# An antibody Fv against the DNA polymerase III chi subunit

## The starting design

The starting design is an antibody Fv whose heavy chain (HC) and light chain (LC) sit together across loops, strands and a helix of the DNA polymerase III chi subunit from Aliidiomarina. All structures and binding effects described here are computed predictions, however plausible, and none has been measured. Numbering is sequential along each chain shown.

Target: MATATFYLLDDIGDAQLLPFICQQVSHFFRQGQRVLVMAEDQAQAEALDELLWQLPVDAFVPHHLSGEGGQGSPVEISWPQQANAAMRQVVINLATQAPSVAARAQRVVDVVPVETTQRAAARERFKQYRQFGLQPHTAHAELTRN

Starting design: VH: EVQLVQSGAEVKKPGASVKVSCKASGYTLTLPFSYWVRQAPGQGLEWIGEIYLPNMRINFNEKFKSRATLTVDTSTSTAYLELSSLRSEDTAVYYCARGNFMDYWGQGTLVTVSS VL: DIQMTQSPSSLSASVGDRVTITCKASQNVLGLLAWFQQKPGKAPKGLIRSASVLFSGVPSRFSGSGSGTDFTLTISSLQPEDFATYYCQQSSSVPLTFGQGTKVEIK

A model of the two together, with the target as the first chain:
């Protein structure tokens, strides 16, 4: 059953978005899943790429940016203008619009930000995942030590 | 302990402006929204607008957008609502609130608009 | 705009009663649903946030449930201090909107 989970950032705050995503990436990597992270733009993709070498502090997650030599890595980080993102079992979305690749994913992770304008965009993505045939639902975001 | 203290009651004539203040005290570092809500006599709650303090983005209820101004003075931890072109239907208690969830509320400021 | 409709508009109950108030949103609010209590002449006070999470210091007799568009506030055993007006509120979309209120009165 293909699902989309929207993590509410209310309890951890929007400043903790990228650390939370690193935690999610590590979680799916440990389960043997191949992951695509769709960043909002190239700058966010590069920030996440750098941060994922540092977090979680007790994990090492092989990863690469789309367009680099490294297509064998379990985690790819891309952005909407990058046309060649690989199909993966897990899609973690940070982009404003739902990525078309999410329609074929087994699991989608998305977020509901604290900032109110970004909440409206999340609601539209929620509708779009339902149209893709995913089962979207919400959960609380928590930062743990993994 | 976080406390919000609002300015005192105001009596205004139609066409005037009012500026309500809301001074925050206590630890407010993790309280990212400054909200304004009003309540007309015998009526429910009506959201006026908000400031998201990390980036100072302002959102308004479209009903008020042309007449309302929201500001924050960070040096005094004081939020302000200014409402211009007052009408009798603007008579209400005006509340400020802070936090992700409107966690803390001011005591309310009665604004009466009458000839 | 997302409309929030509460039921009932008012109710009468006795101390010790189980009270249930419902709130229906015109669109999915992503669980960003809060409940507030207001007594006459006082500011609202938060009870529940994010559909089901109690604010600090709120008695455990208050609980919230629901998802999507349908939400419920429950008071398991009504106390004298619980006679008030209750409002639901969504924060998923601008403008933030409140329900019309539910007045809980002593029978």
């Amino acid at each position: 059953m293909a699902t989309a989970t929207f993590y509410l950032l209310d309890d951890i705050g929007d400043a903790q978005l990228l650390p939370f995503i690193c935690q999610q990436v590590s979680h799916f990597f440990r389960q043997g899943q191949r992951v695509l992270v769709m960043a909002e733009d190239q700058a966010q993709a590069e920030a996440l790429d750098e941060l994922l070498w540092q977090l979680p502090v007790d994990a090492f997650v092989p990863h690469h940016l789309s367009g680099e030599g490294g297509q064998g890595s379990p985690v790819e980080i891309s952005w909407p203008q990058q046309a060649n993102a690989a199909m993966r079992q897990v899609v973690i979305n940070l982009a404003t619009q739902a990525p078309s690749v999410a329609a074929r994913a087994q699991r989608v992770v998305d977020v509901v930000p604290v900032e109110t304008t970004q909440r409206a965009a999340a609601r539209e993505r929620f509708k779009q995942y339902r149209q893709f045939g995913l089962q979207p639902h919400t959960a609380h975001a928590e930062l743990t030590r993994n | 302990e976080v406390q919000l203290v609002q300015s005192g009651a105001e009596v205004k004539k139609p066409g005037a402006s009012v500026k309500v203040s809301c001074k925050a005290s206590g630890y407010t570092l993790t309280l990212p929204f400054s909200y304004w809500v009003r309540q007309a006599p015998g009526q429910g709650l009506e959201w006026i607008g908000e400031i998201y303090l990390p980036n100072m983005r302002i959102n308004f209820n479209e009903k008020f957008k042309s007449r309302a101004t929201l500001t924050v003075d960070t040096s005094t931890s004081t939020a302000y609502l200014e409402l211009s072109s007052l009408r009798s239907e603007d008579t209400a208690v005006y509340y400020c609130a802070r936090g992700n969830f409107m966690d803390y509320w001011g005591q309310g400021t009665l604004v009466t608009v009458s000839s | 705009d997302i409309q929030m409709t509460q039921s009932p508009s008012s109710l009468s109950a006795s101390v010790g009663d189980r009270v249930t108030i419902t709130c229906k949103a015109s669109q999915n609010v992503l669980g960003l649903l809060a409940w507030f209590q207001q007594k006459p002449g006082k500011a609202p006070k938060g009870l529940i946030r994010s559909a089901s999470v109690l604010f600090s210091g709120v008695p455990s007799r208050f609980s919230g449930s629901g998802s999507g568009t349908d939400f419920t506030l429950t008071i398991s055993s009504l106390q004298p201090e619980d006679f008030a007006t209750y409002y639901c509120q969504q924060s998923s979309s601008v403008p933030l909107t409140f329900g019309q209120g539910t007045k809980v009165e002593i029978k």

The HC covers the target's acidic D10–D14 loop and its V114–T116 segment, where HC R57 pairs with target E115. The LC lies along the target helix bearing R119, R123 and F126, and reaches target L8 and D11. Each variant is built on, and compared with, the best design so far, called the reference.

## The light chain around target R119

For LC L32H+R49M, the predicted result is a large loss of binding relative to the reference. LC L32 rests against target L8 and R119, while framework residue LC R49 forms a salt bridge with target D11. The variant cannot be placed reliably. Making the first site polar and the second neutral could each be costly, but their effects are not separated.

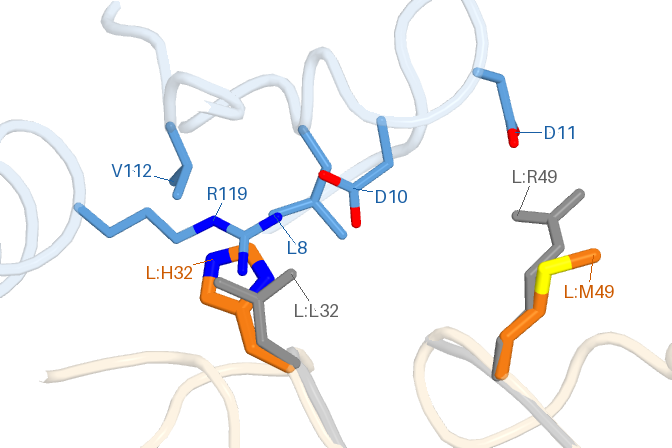
LC L32H+R49M, laid onto the reference pose near target L8, D11 and R119, with old side chains gray, new ones orange and target residues blue. Only one of the repeated predictions is pictured each time, with dashes for its possible hydrogen bonds; the text follows the consensus of the predictions, so the two can differ.

In silico, the affinity of HC L29S with LC S91G+S92E falls far below that of the reference. LC S91 hydrogen-bonds to target R119 through both backbone and side chain, LC S92 only grazes the helix, and HC L29 has no persistent target contact. No dependable pose emerges. Glycine removes a hydroxyl and may loosen the loop, although any of these mutations could contribute.

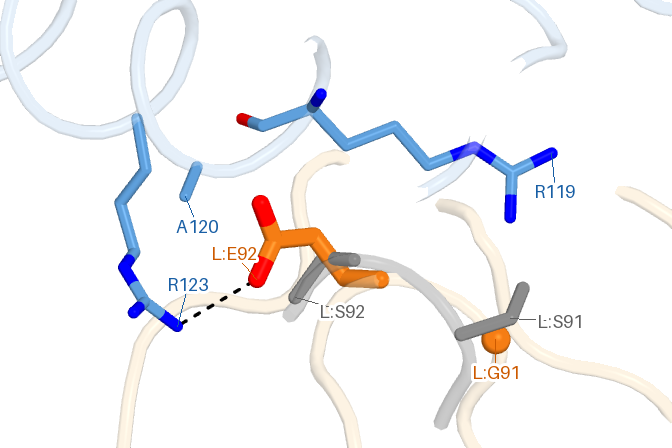
LC S91G+S92E beside target R119, A120 and R123.

## The heavy chain along target V114–T116

Introducing HC P32E+F33Y and LC V29E raises predicted affinity, and this variant becomes the reference. HC F33 lies against target V114; tyrosine keeps that contact, extends to E115 and hydrogen-bonds to the T116 backbone. HC E32 brushes target G13, D14 and V114, which proline did not, while LC 29 still makes no lasting contact. HC N55 and N59 gain hydrogen bonds to target E115 and T116, respectively, and LC I2 leaves target R123. The added hydroxyl is a plausible contributor, but is not tested alone.

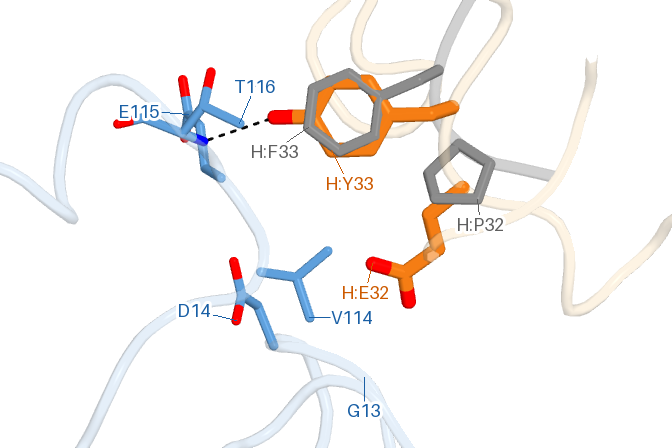
HC P32E+F33Y beside target G13, D14 and V114–T116.

As for HC Y33F+E50G+N55T, the binder is predicted to bind worse. Phenylalanine retains the packing against target V114 and E115 but cannot bond to the T116 backbone. The hydrogen bonds from HC E50 and N59 to target T116 also disappear, and HC T55 only skims target E115. Together, these losses suggest that the segment needs polar partners as well as cover.

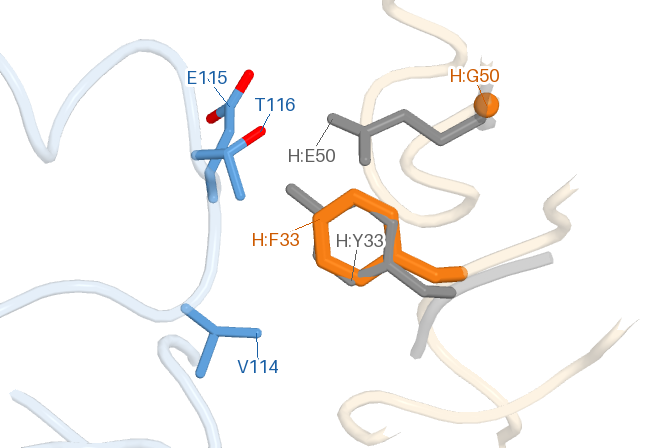
HC Y33F+E50G beside target V114, E115 and T116.

Carrying HC N55F+N100S and LC S50G, the binder forms a much weaker modelled interaction than the reference. Phenylalanine cannot reproduce the hydrogen bond from HC N55 to target E115. The other mutations shorten HC N100, which touches target V114, and LC S50, which sits at the fringe of target L8 and H140. With no reliable pose, the cause remains unresolved.

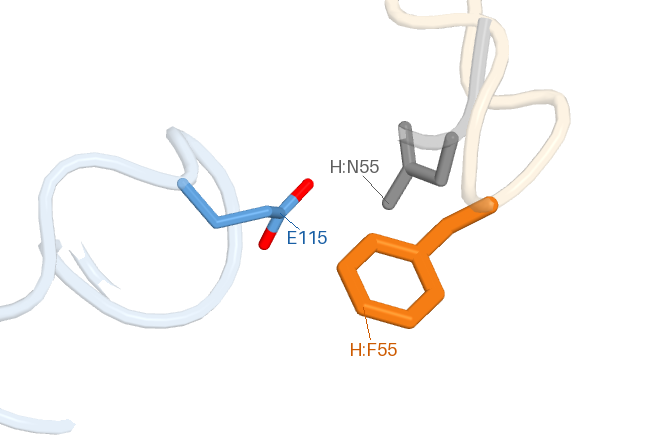
HC N55F beside target E115.

## The flanks at target R123 and E115

When LC S92Y is examined, the result is a large predicted loss of binding. The serine makes only glancing contact with target R119, A120 and R123, and the tyrosine variant has no trustworthy placement. A bulky, rigid ring may fit poorly this close to the helix.

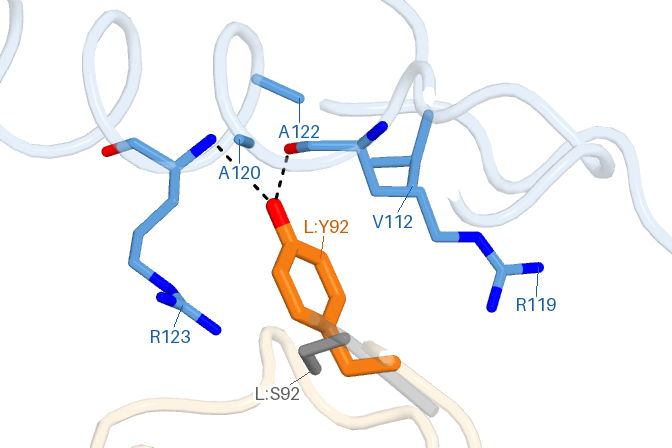
LC S92Y near target R119, A120, A122 and R123.

The computed affinity of HC N55R declines relative to the reference. Arginine turns the hydrogen bond to target E115 into a salt bridge, and HC Y33 gains contact with target T116, so the contacts do not explain the loss. One possibility is that a second cation adds little where HC R57 already serves that glutamate.

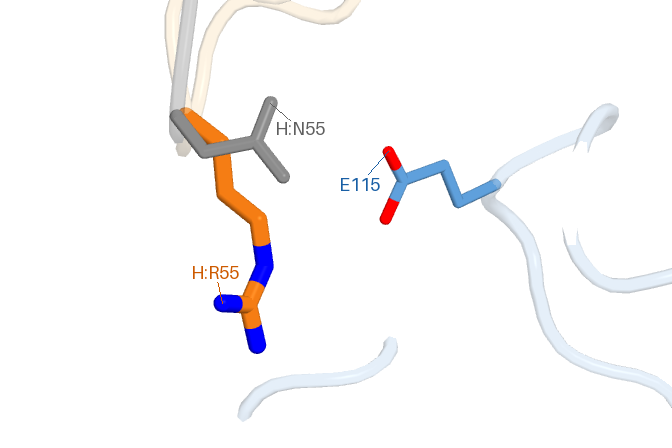
HC N55R beside target E115.

Introducing LC L54R+S92L leaves predicted affinity about the same, and neither mutation is kept. LC 54 stays clear of the target, while leucine at LC 92 settles against target R123. LC Q27 also packs against that arginine, LC E29 forms a salt bridge with it, and HC Y33 adds a hydrogen bond to target T116. LC 92 can evidently accommodate more than serine, though the added contacts bring no net gain.

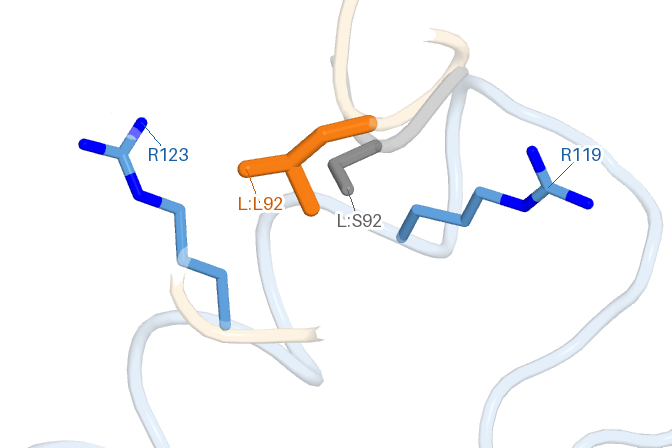
LC S92L beside target R119 and R123.

## Packing near target L8 and V114

With HC Y33T and LC L32F, the binder is expected to bind far worse. Threonine gives up the tyrosine's contacts with target V114–T116. Phenylalanine keeps the leucine's contacts with target L8 and R119 and adds V112. Meanwhile, HC N55 loses its bond to target E115, HC N59 shifts from target T116 to T117, and HC E50 comes close to the like-charged target E115. Removing the HC ring may unsettle this region, but the LC mutation could share responsibility.

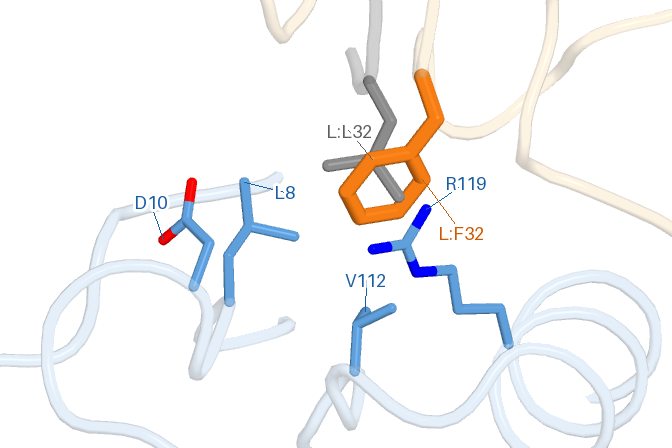
LC L32F among target L8, D10, V112 and R119.

Carrying HC Y52V and LC L96F, the binder has a far weaker predicted interaction than the reference. HC Y52 hydrogen-bonds to target D14 and lies against E115, whereas LC L96 barely reaches target T116. The variant yields no reliable pose. Valine lacks both the reach and the hydroxyl of tyrosine, and the larger LC residue might also crowd the interface.

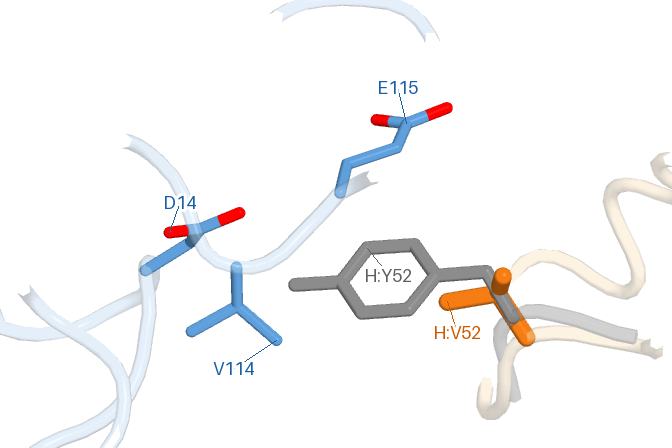
HC Y52V, laid onto the reference pose near target D14, V114 and E115.

For LC L32Y alone, the computed result is a loss of binding. Tyrosine retains target L8 and R119, reaches V112 and D10, and hydrogen-bonds to D10. Across the interface, however, HC E50 and N59 lose their hydrogen bonds to target T116, although HC Y33 gains one. Every ring tried at LC 32 occurs in a poorer variant, suggesting that leucine better preserves the seating of the whole Fv.

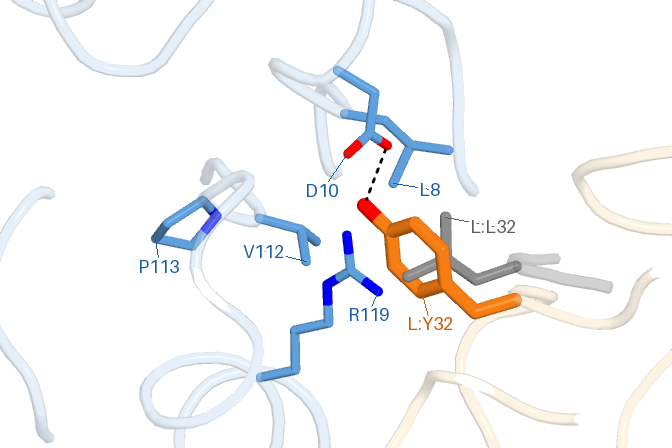
LC L32Y among target L8, D10, V112 and R119.

## The acidic loop and the basic helix

In silico, HC F101N improves affinity, giving a new reference. Phenylalanine merely rests against target D10, whereas asparagine hydrogen-bonds to it. HC N100 now also touches target D10, HC E32 meets target V114, and HC Y33 gains a bond to target T116 as HC N59 loses one. This single mutation suggests that an amide suits the aspartate better than a nonpolar ring does.

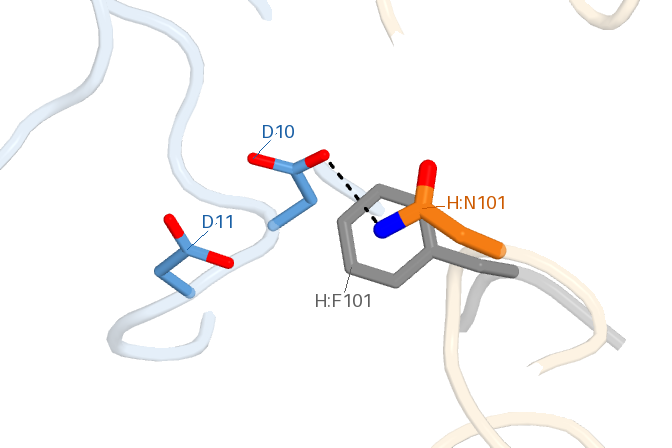
HC F101N beside target D10 and D11.

Introducing LC S91Q+S92E raises predicted affinity further, and both mutations enter the reference. LC Q91 keeps the backbone hydrogen bond to target R119 but loses the side-chain bond. LC E92 replaces a backbone hydrogen bond to target R123 with packing and a salt bridge, while LC E29 switches its salt bridge from target R123 to R130. HC Y33 gains a bond to the target V114 backbone, as HC E32 leaves V114 and HC N55 releases target E115. Better charge pairing along the helix is a likely explanation. LC S92E also appeared in the much poorer variant containing LC S91G, so any benefit seems to depend on context.

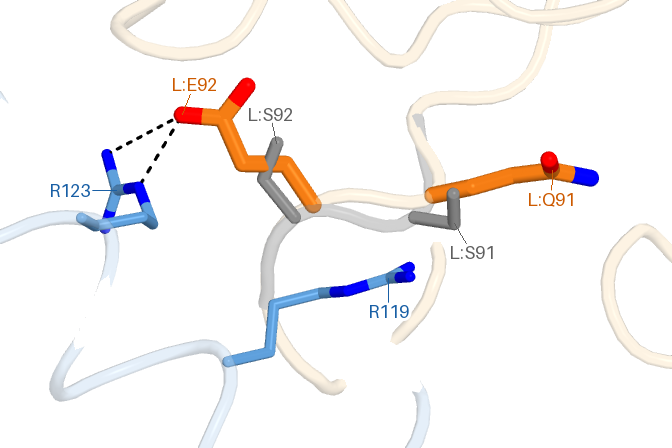
LC S91Q+S92E beside target R119 and R123.

As for HC E32S and LC V53S, the binder is predicted to bind about as well as before, and the reference stands. Serine at HC 32 gives up contact with target G13 and a bond to the D14 backbone, but also removes a negative charge near D14. LC 53 trades packing against target H140 for a hydrogen bond, while LC S50 loses its own bond to that histidine. HC N55 and N59 regain their bonds, and HC Y33 loses its bond to the target V114 backbone. These exchanges may roughly cancel.

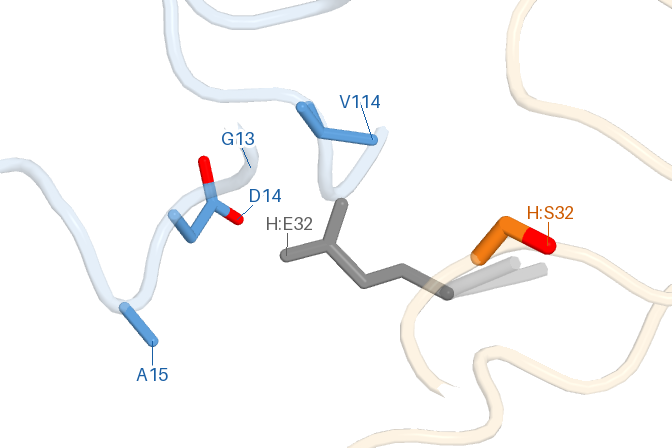
HC E32S near target G13, D14, A15 and V114.

## The assembled interface

The best design overall carries HC P32E+F33Y+F101N and LC V29E+S91Q+S92E. It is predicted to bind far better than the starting design, with a confidently modelled interface.

Final design: VH: EVQLVQSGAEVKKPGASVKVSCKASGYTLTLEYSYWVRQAPGQGLEWIGEIYLPNMRINFNEKFKSRATLTVDTSTSTAYLELSSLRSEDTAVYYCARGNNMDYWGQGTLVTVSS VL: DIQMTQSPSSLSASVGDRVTITCKASQNELGLLAWFQQKPGKAPKGLIRSASVLFSGVPSRFSGSGSGTDFTLTISSLQPEDFATYYCQQQESVPLTFGQGTKVEIK

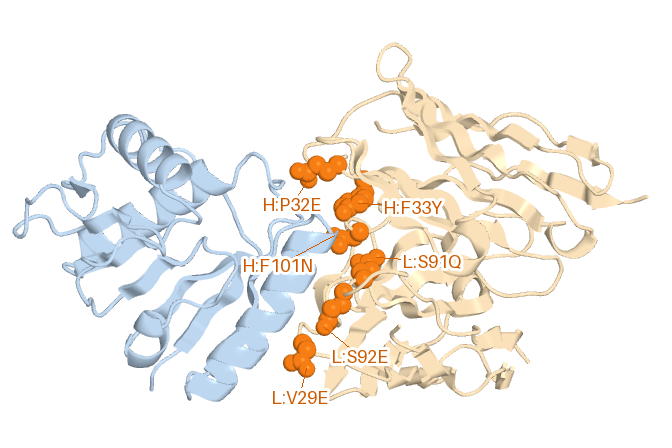
The whole final complex, with the target pale blue, the binder pale orange and side chains that differ from the start as orange spheres.

The predictions favor hydrogen-bonding and basic partners for the target's acidic loop: asparagines at HC 100 and 101 for D10, LC R49 for D11, and HC Y52 for D14. Along target V114–T116, they favor HC Y33, which combines a ring with a hydroxyl, supported by HC E50 and R57. Against the helix, they favor the leucines at LC 30 and 32, a backbone bond from LC 91 to target R119, and glutamates at LC 92 and 29 facing target R123 and R130. Several of these preferences rest on combined mutations or on contacts that were never varied.

The predictions argue against rings at LC 32, tyrosine at LC 92 and arginine at HC 55 and, less directly, against glycine at LC 91 or small replacements for the HC tyrosines. An added contact appears worthwhile only when the rest of the interface stays well seated.